# A nanobody against a Chromobacterium TonB C-terminal domain-containing protein

The surface covered by this nanobody (VHH) consisted of an exposed β-strand, its neighbouring strand, a loop and an adjacent helix. It belonged to a TonB C-terminal domain-containing protein from Chromobacterium, of which the sequence below may be a single domain. All structures and binding changes described here were computational predictions, not experimental observations.

Target: MPAGSGKTGAGAEGDRGALYAPAYLENPQPSYPERSRQQGEEGVVLLKVRVGVNGRALAVELARSSGFRRLDQSALETVSRWRFAPAVRNGSAIESTLTVPIRFQAGG

Starting nanobody: QGQLVESGGGLVQPGGSLRLSCADAGSIFIITPMGWYRQAPGKERELVARIDVGGSTDYADFVKGRFTISRDNAKSTLYLQMNSLKPEDTAMYYCAKVVYDDDDREYTYWGQGTRVTVSA

Predicted starting complex, target first:
Amino acid sequence: MPAGSGKTGAGAEGDRGALYAPAYLENPQPSYPERSRQQGEEGVVLLKVRVGVNGRALAVELARSSGFRRLDQSALETVSRWRFAPAVRNGSAIESTLTVPIRFQAGG
Amino acid sequence: QGQLVESGGGLVQPGGSLRLSCADAGSIFIITPMGWYRQAPGKERELVARIDVGGSTDYADFVKGRFTISRDNAKSTLYLQMNSLKPEDTAMYYCAKVVYDDDDREYTYWGQGTRVTVSA
């Protein structure tokens, strides 16, 4: 399959959005807060992250709460230290934003 | 609407210590770069210390290891531990944070300041 199958989804040829998933970034998952685990608190936190040209977060904002403050704070704290592949436009790294989902699930 | 509230300033003798605090009471849901600045009478406001989103710190040369910036994201509070204070450190100290608007424009939001006076 040619690399061009998503030609219209990323804008100009070679452009891409910021990434957090590649394994080489070594981004750890947030710790499950002990009290949250004991109380059976679960959910998904959505974070809006502004990524700088150097791949570091310039801002991390709670876009959607899990419903539990401890889970939200764990996600905010951990993702603030993540590394990103920056977005690229016209061959150059640019500032961008992306949404990062963090799932807390006690049973697995 | 301003939500940054500084405290911990005061009068102290040379060689003394103070701990400044800056509460960002309305913003437990966002982490952005924050910093401390100071302004002495008749001088321009200058950077003292800055902490980025990931916790990396940067200090003005005049600090020379005497001050330590830190942040507690769970309490949305920024600190400046000031040791070995000198008369030259006398100034109004301001907390600042980076804010991004809906159009992704960056600007700086300032607190009202807390006064530090270092004199015998």

Residues are numbered sequentially along each chain, not by an antibody scheme. Initially, the binder's CDR1 loop formed backbone hydrogen bonds with target Val60 and Leu62. Val53 in CDR2 lay between the target's strand and helix, while Tyr100 and Asp104 in CDR3 met target Arg50. Each variant was made from the best design so far and compared with it.

## p.Phe29Leu/p.Thr32Pro/p.Val99Thr

In CDR1, Phe29 lay against target Leu62 and shared a backbone hydrogen bond with it, while Thr32 touched target Ala59. Val99 in CDR3 had no lasting contact. The three replacements were predicted to impair binding severely and were discarded. No reliable complex emerged. Proline may have distorted the loop, but its effect was not isolated.

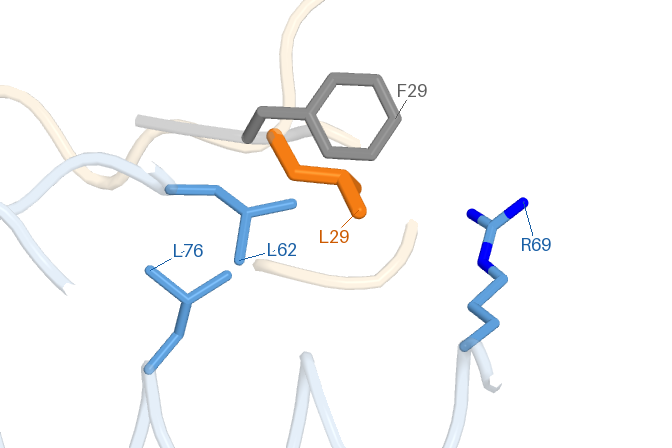
Close-up of p.Phe29Leu, with the old side chain gray, the new one orange and target Leu62, Arg69 and Leu76 blue. The close-ups each come from a single predicted structure, whose polar contacts are dashed; the text counts only contacts that most of the models share.

## p.Phe29Arg

Arginine replaced the aromatic ring beside target Leu62. Computed binding went up, making this the best design so far. Arg29 preserved both the packing and the backbone bond, while binder Ile28 lost its backbone hydrogen bond to target Gln73. These contacts did not explain the gain.

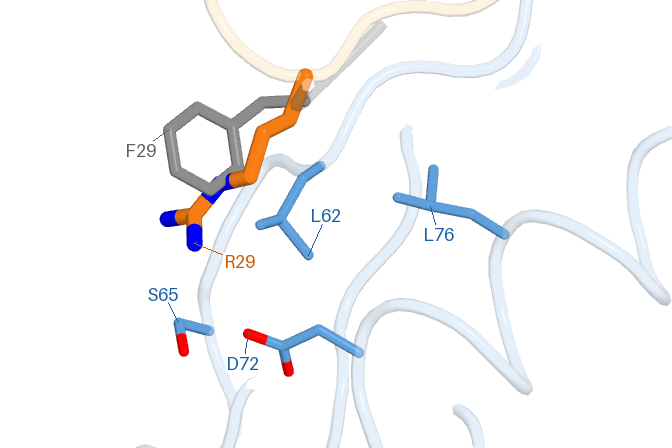
The p.Phe29Arg replacement beside target Leu62, Ser65, Asp72 and Leu76.

## p.Thr32Tyr/p.Val53Phe/p.Asp104Pro

Binder Thr32 touched target Ala59, Val53 rested on target Ala57, Leu58 and Ser80, and Asp104 formed a salt bridge with target Arg50. By the model, the variant was far less likely to bind, and it was dropped. It could not be placed reliably. Crowding by the rings and removal of the acid were both plausible causes.

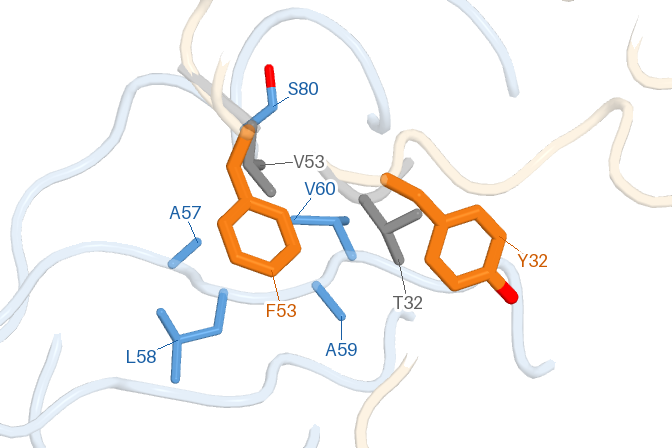
The p.Val53Phe/p.Thr32Tyr replacements superimposed on the earlier pose, near target Ala57, Leu58, Ala59 and Ser80.

## p.Tyr100Arg

The ring of binder Tyr100 lay against target Arg50 and Ala59. With arginine there, the modelled interface deteriorated, so tyrosine stayed. Arg100 gained a salt bridge to target Glu95 but pressed its positive charge close to Arg50, and binder Thr32 and Asp104 lost packing contacts. Repulsion and looser packing probably outweighed the new bridge.

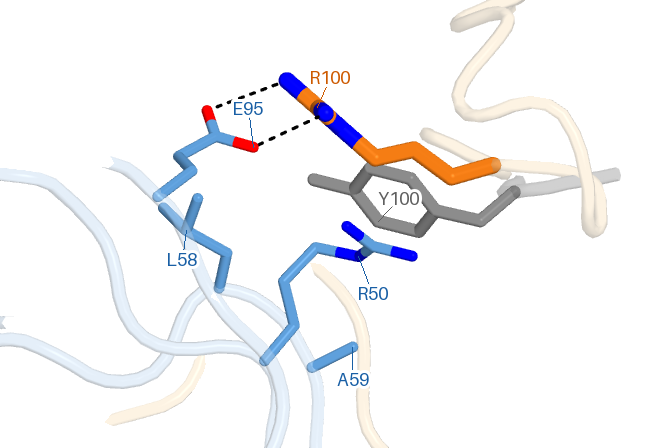
The p.Tyr100Arg replacement among target Arg50, Leu58, Ala59 and Glu95.

## p.Arg29Tyr/p.Thr32Trp/p.Val53Arg

These binder positions followed the target strand, with Arg29 at its Leu62, Thr32 at its Ala59 and Val53 at its Leu58. Computed binding fell sharply, and the variant was set aside. No dependable arrangement was found, perhaps because tryptophan and arginine needed more room than the close approach allowed.

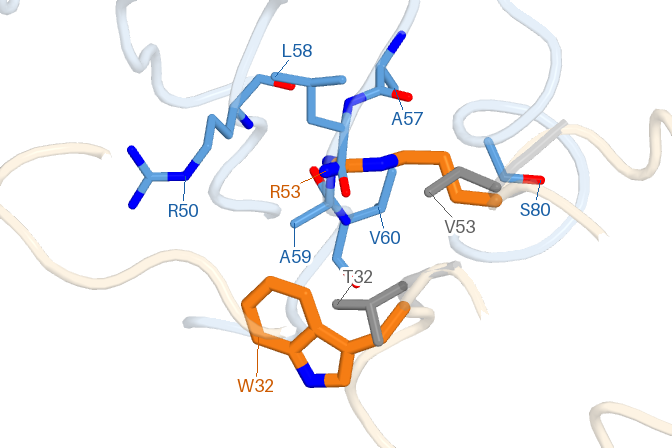
The p.Val53Arg/p.Thr32Trp replacements overlaid on the earlier pose, with target Arg50, Ala57 to Val60 and Ser80.

## p.Ile28Phe

Ile28 in CDR1 no longer had a persistent partner on the target. Phenylalanine left predicted binding essentially unchanged and was not adopted here. Its ring reached Arg69 on the target helix, a contact that apparently added little by itself.

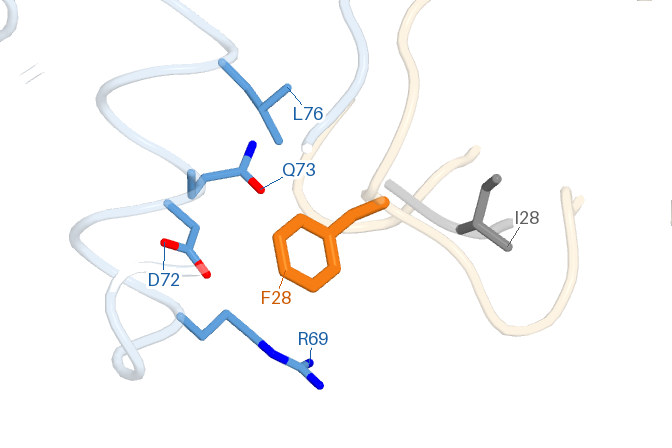
The p.Ile28Phe replacement near target Arg69, Asp72, Gln73 and Leu76, with the old binder overlaid on the new pose.

## p.Thr32Ala

This replacement shortened the binder side chain touching target Ala59. It was predicted to impair binding, and threonine was retained. Ala32 made no lasting contact, and a new hydrogen bond from binder Arg29 to the backbone of target Leu62 did not compensate. Alanine was probably too short to reach the strand.

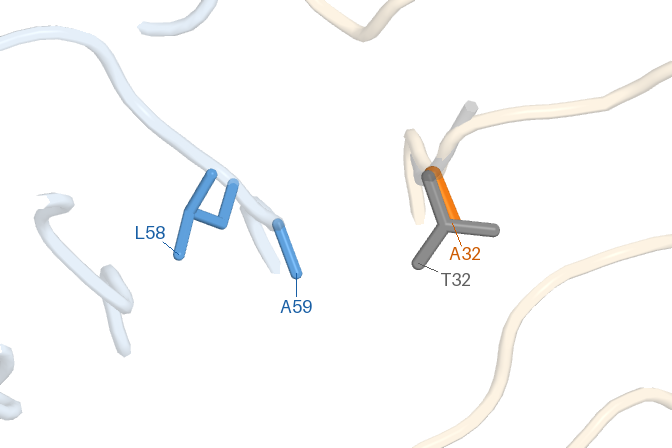
The p.Thr32Ala replacement opposite target Leu58 and Ala59.

## p.Ile30Arg/p.Ile31Val/p.Asp104Tyr

Binder Ile30 touched target Glu61, and Ile31 joined the backbone of target Val60 while leaning on Leu76 of the helix. Binder Asp104 paired with target Arg50. The modelled interface deteriorated greatly, and nothing was kept.

Arg30 gained a salt bridge to Glu61, whereas Val31 kept its backbone bond but lost Leu76. Tyr104 touched target Arg50 and Ser96 and made a backbone hydrogen bond to Arg50, without the salt bridge. The lost hydrophobic contact and charge pair may each have contributed.

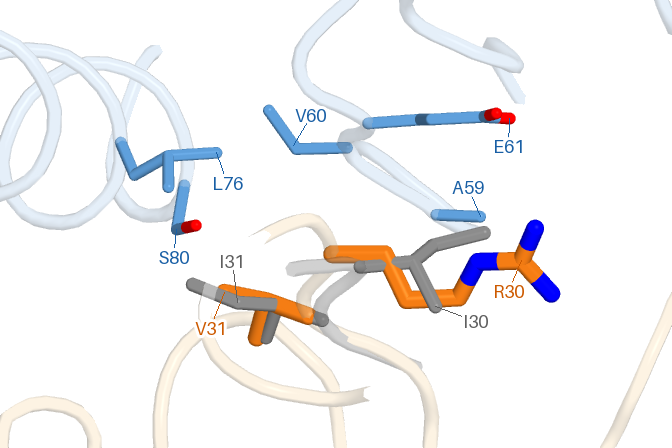
The p.Ile31Val/p.Ile30Arg replacements with target Val60, Glu61, Leu76 and Ser80.

## p.Thr32Leu

Binder Thr32, against target Ala59, gave way to a longer, nonpolar side chain. The model rated this variant much less likely to bind, and it was not carried forward. No trustworthy complex was obtained, suggesting that leucine fitted poorly among the binder residues then surrounding it.

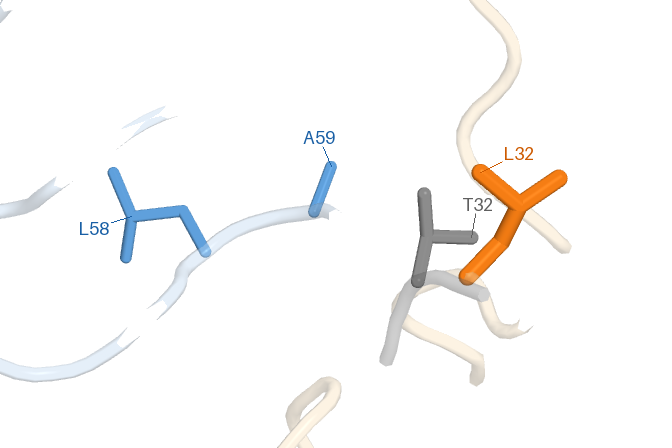
The p.Thr32Leu replacement beside target Leu58 and Ala59.

## p.Ile28Phe/p.Ile30Ser/p.Val53Ala

Binder Ile28 lacked a stable contact, Ile30 touched target Glu61, and Val53 sat against target Ala57, Leu58 and Ser80. The modelled interface improved, and all three replacements entered the best design so far.

Phe28 met target Arg69, and Ser30 stayed against Glu61. Ala53 touched target Ala57 and Ala59 and formed a backbone-to-backbone hydrogen bond with Leu58. Binder Pro33 and Asp52 also reached Leu58, while binder Gly54 gained a backbone hydrogen bond to target Arg56. The smaller residue at 53 may have let CDR2 settle closer, although no variant tested that replacement alone.

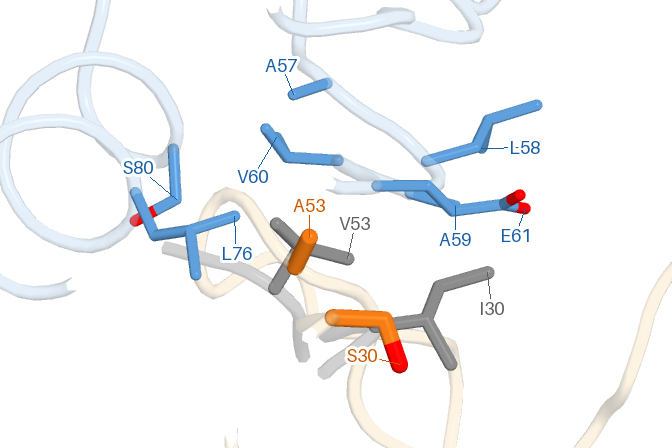
The p.Val53Ala/p.Ile30Ser replacements along target Ala57 to Glu61, with Leu76 and Ser80.

## p.Arg29Leu/p.Ala53Ile/p.Tyr100Phe

Binder Arg29 and Ala53 were bonded to the backbones of target Leu62 and Leu58, respectively, and Tyr100 covered target Arg50 and Ala59. Computed binding dropped steeply, so the earlier residues remained.

Leu29 added contacts with target Arg69 and Asp72, and Phe100 kept tyrosine's partners. Ile53 reached target Ser80 but lost the backbone bond, while binder Phe28, Pro33 and Asp52 lost their packing. Bulk at 53 may have pushed CDR2 outward, though the three effects could not be separated.

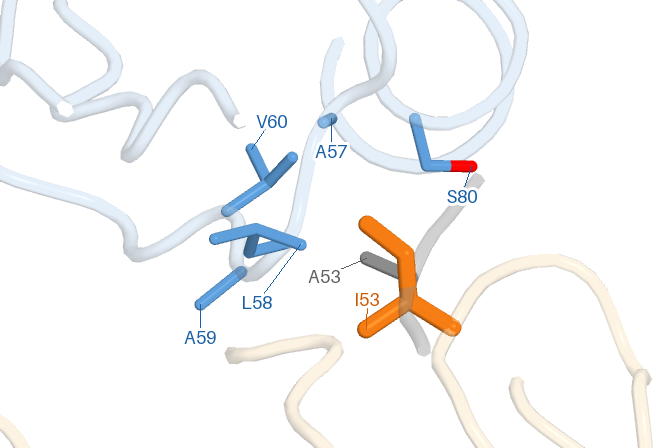
The p.Ala53Ile replacement against target Ala57 to Val60 and Ser80.

## p.Ala53Glu

The methyl group of binder Ala53 nestled against target Ala57 and Ala59. Glutamate was predicted to impair binding greatly and was rejected. The model found no convincing complex, probably because a long, charged side chain did not suit this tight, largely nonpolar spot.

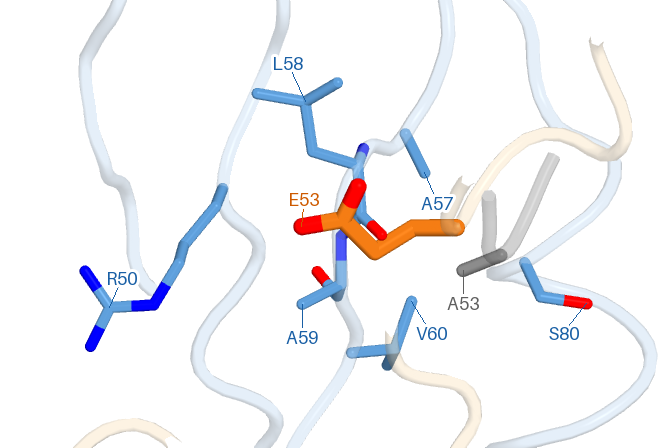
The p.Ala53Glu replacement superimposed on the earlier pose, near target Arg50, Ala57 to Val60 and Ser80.

## p.Gly55Gln

Gly55 in CDR2 only grazed target Arg56. With glutamine, the nanobody was about as likely to bind, by the model, and glycine stayed. Gln55 found no regular partner and presumably faced solvent.

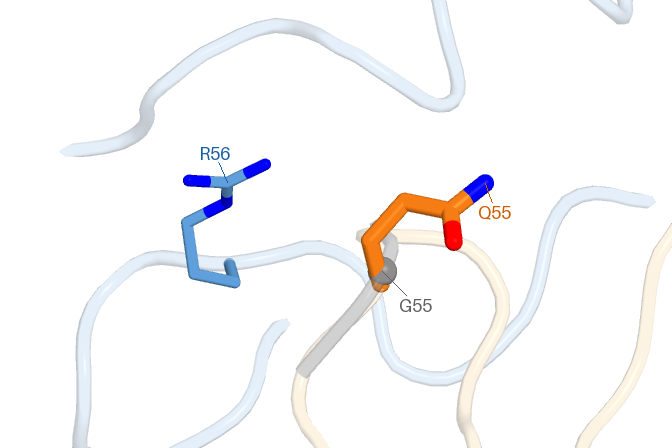
The p.Gly55Gln replacement near target Arg56.

## p.Ala53Arg

A long, basic side chain replaced the binder alanine beside target Ala57, Leu58 and Ala59. Computed binding went far down, and alanine was kept. No reliable pose remained. Because both charges had fared badly here, size or the cost of burying a polar group seemed more important than the sign of the charge.

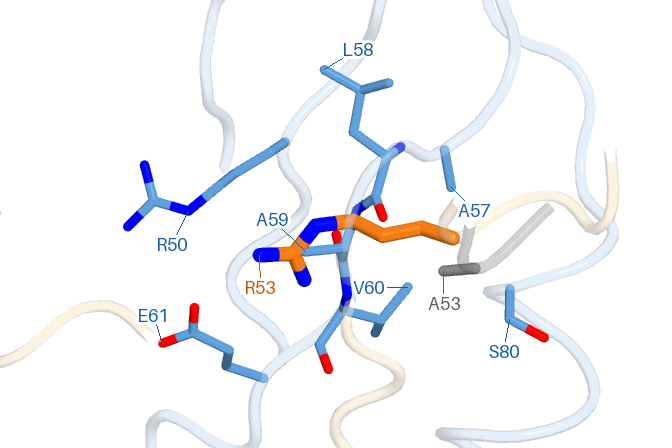
The p.Ala53Arg replacement overlaid on the earlier pose, with target Arg50, Ala57 to Glu61 and Ser80.

## p.Arg29Asn/p.Ser30Asp/p.Asp104Met

Binder Arg29 and Ser30 lay against target Leu62 and Glu61, while Asp104 now formed salt bridges with target Lys48 and Arg50. The modelled interface deteriorated severely, and the variant was abandoned. Its contacts could not be assigned. Asp30 may have repelled Glu61, and methionine could not have supplied the salt bridges.

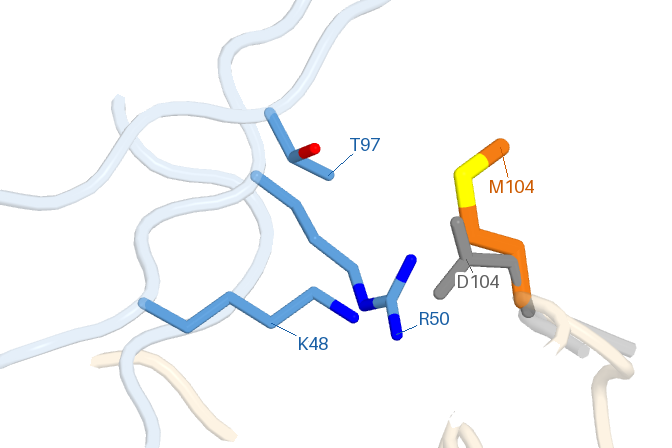
The p.Asp104Met replacement laid over the earlier pose, beside target Lys48, Arg50 and Thr97.

## p.Ala53Ser

Serine added just a hydroxyl to binder Ala53, which touched target Ala57 and Ala59. By the model, binding became far less likely, so the replacement was dropped. Ser53 hydrogen-bonded to the backbone of target Leu58 but lost alanine's packing, and the contacts of binder Pro33, Asp52 and Gly54 with target Leu58 and Arg56 disappeared. Smallness was apparently insufficient: the site seemed to favor a nonpolar group as well.

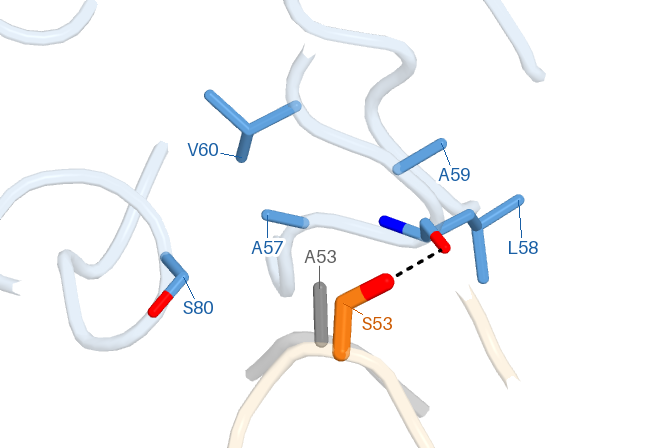
The p.Ala53Ser replacement facing target Ala57 to Val60 and Ser80.

## p.Ile31Asn/p.Tyr100Asp/p.Asp101Tyr

Binder Ile31 bonded to the backbone of target Val60 and touched Leu76 and Glu77 on the helix. In CDR3, Tyr100 covered target Arg50 and Ala59, while Asp101 had no stable partner. The combination was predicted to impair binding heavily and was discarded. It yielded no credible complex, possibly because two large packing residues had become short and polar.

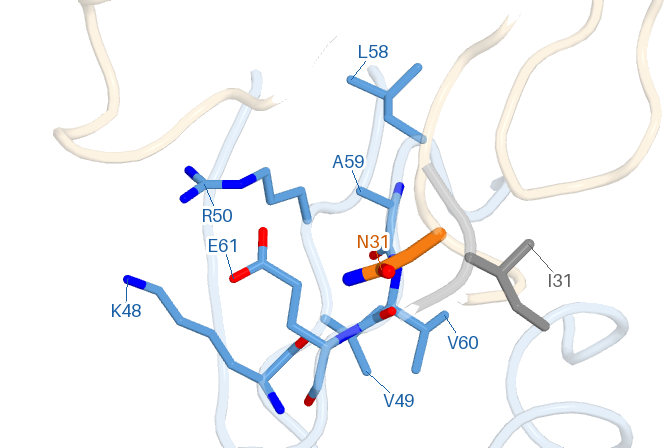
The p.Ile31Asn replacement superimposed on the earlier pose, with target Lys48 to Arg50 and Leu58 to Glu61.

## p.Thr32Leu alongside Phe28, Ser30 and Ala53

Binder Thr32 still touched target Ala59 when leucine was tried again. Computed binding went up, and the variant became the best design so far. Leu32 lay against target Glu61, while binder Pro33 picked up Ala59. The same replacement had been strongly unfavorable before positions 28, 30 and 53 changed, so the altered seating of the loops had probably made room for it.

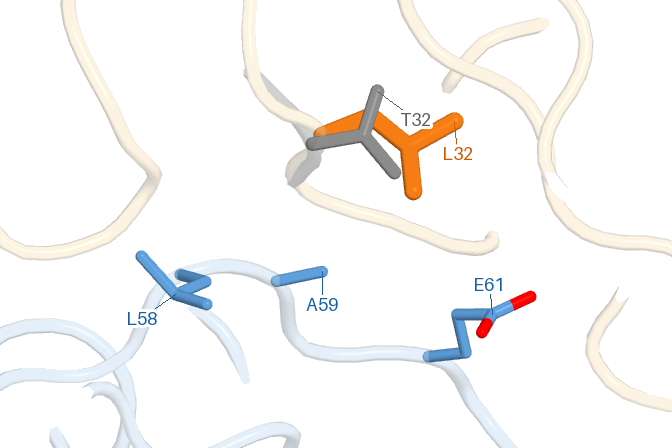
The p.Thr32Leu replacement with target Leu58, Ala59 and Glu61.

## p.Tyr100Gly

Glycine removed the binder ring resting on target Arg50. The modelled interface deteriorated, and tyrosine was retained. Gly100 made no persistent contact, and binder Asp104 lost its salt bridge to target Lys48. The ring may therefore have both covered Arg50 and steadied CDR3.

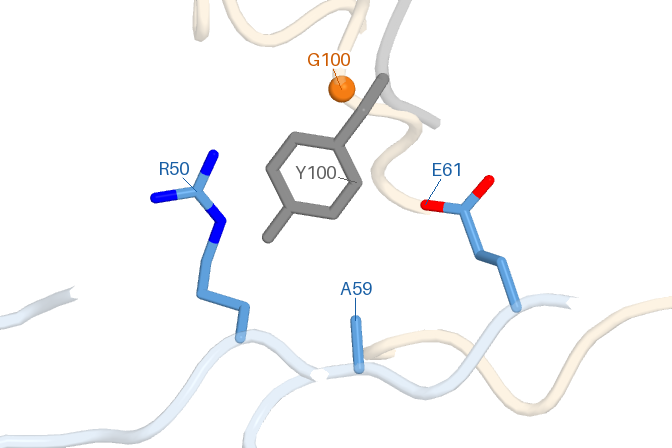
The p.Tyr100Gly replacement near target Arg50, Ala59 and Glu61.

## The final design and the target's preferences

The best design overall carried p.Ile28Phe/p.Phe29Arg/p.Ile30Ser/p.Thr32Leu/p.Val53Ala. By the model, it was far more likely to bind than the starting nanobody, and its interface was predicted with confidence.

Final nanobody: QGQLVESGGGLVQPGGSLRLSCADAGSFRSILPMGWYRQAPGKERELVARIDAGGSTDYADFVKGRFTISRDNAKSTLYLQMNSLKPEDTAMYYCAKVVYDDDDREYTYWGQGTRVTVSA

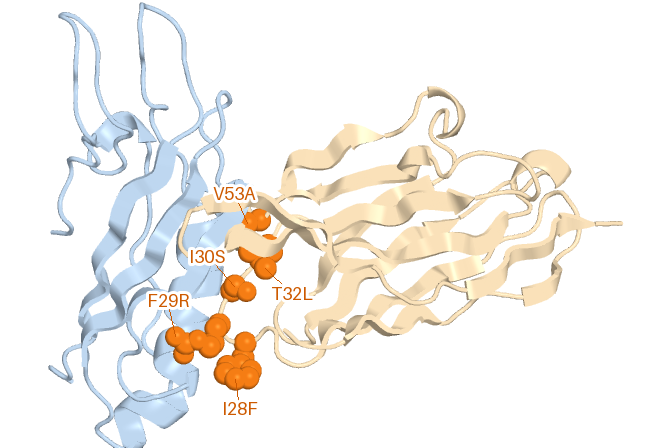
The whole final complex, with the target pale blue, the binder pale orange and side chains differing from the start as orange spheres.

The predictions favored a binder that followed the target's exposed strand closely, with backbone hydrogen bonds from binder positions 29, 31 and 53 to target Leu62, Val60 and Leu58. The clearest preference was for small, nonpolar alanine at 53. Arginine was preferred to phenylalanine at 29, and isoleucine at 31 reached the helix, though it was never varied alone. Leucine at 32 helped only in the design carrying Phe28, Ser30 and Ala53. In CDR3, the favored designs kept an aromatic ring at 100 against target Arg50 and an acid at 104 facing target Lys48 and Arg50, although the evidence for that acid came from combined replacements.

The predictions disfavored bulk, charge or a hydroxyl at binder position 53, alanine at 32, and arginine or glycine at 100. Single replacements at 28 and 55 mattered little. New salt bridges did not rescue computed binding in variants that also lost established packing.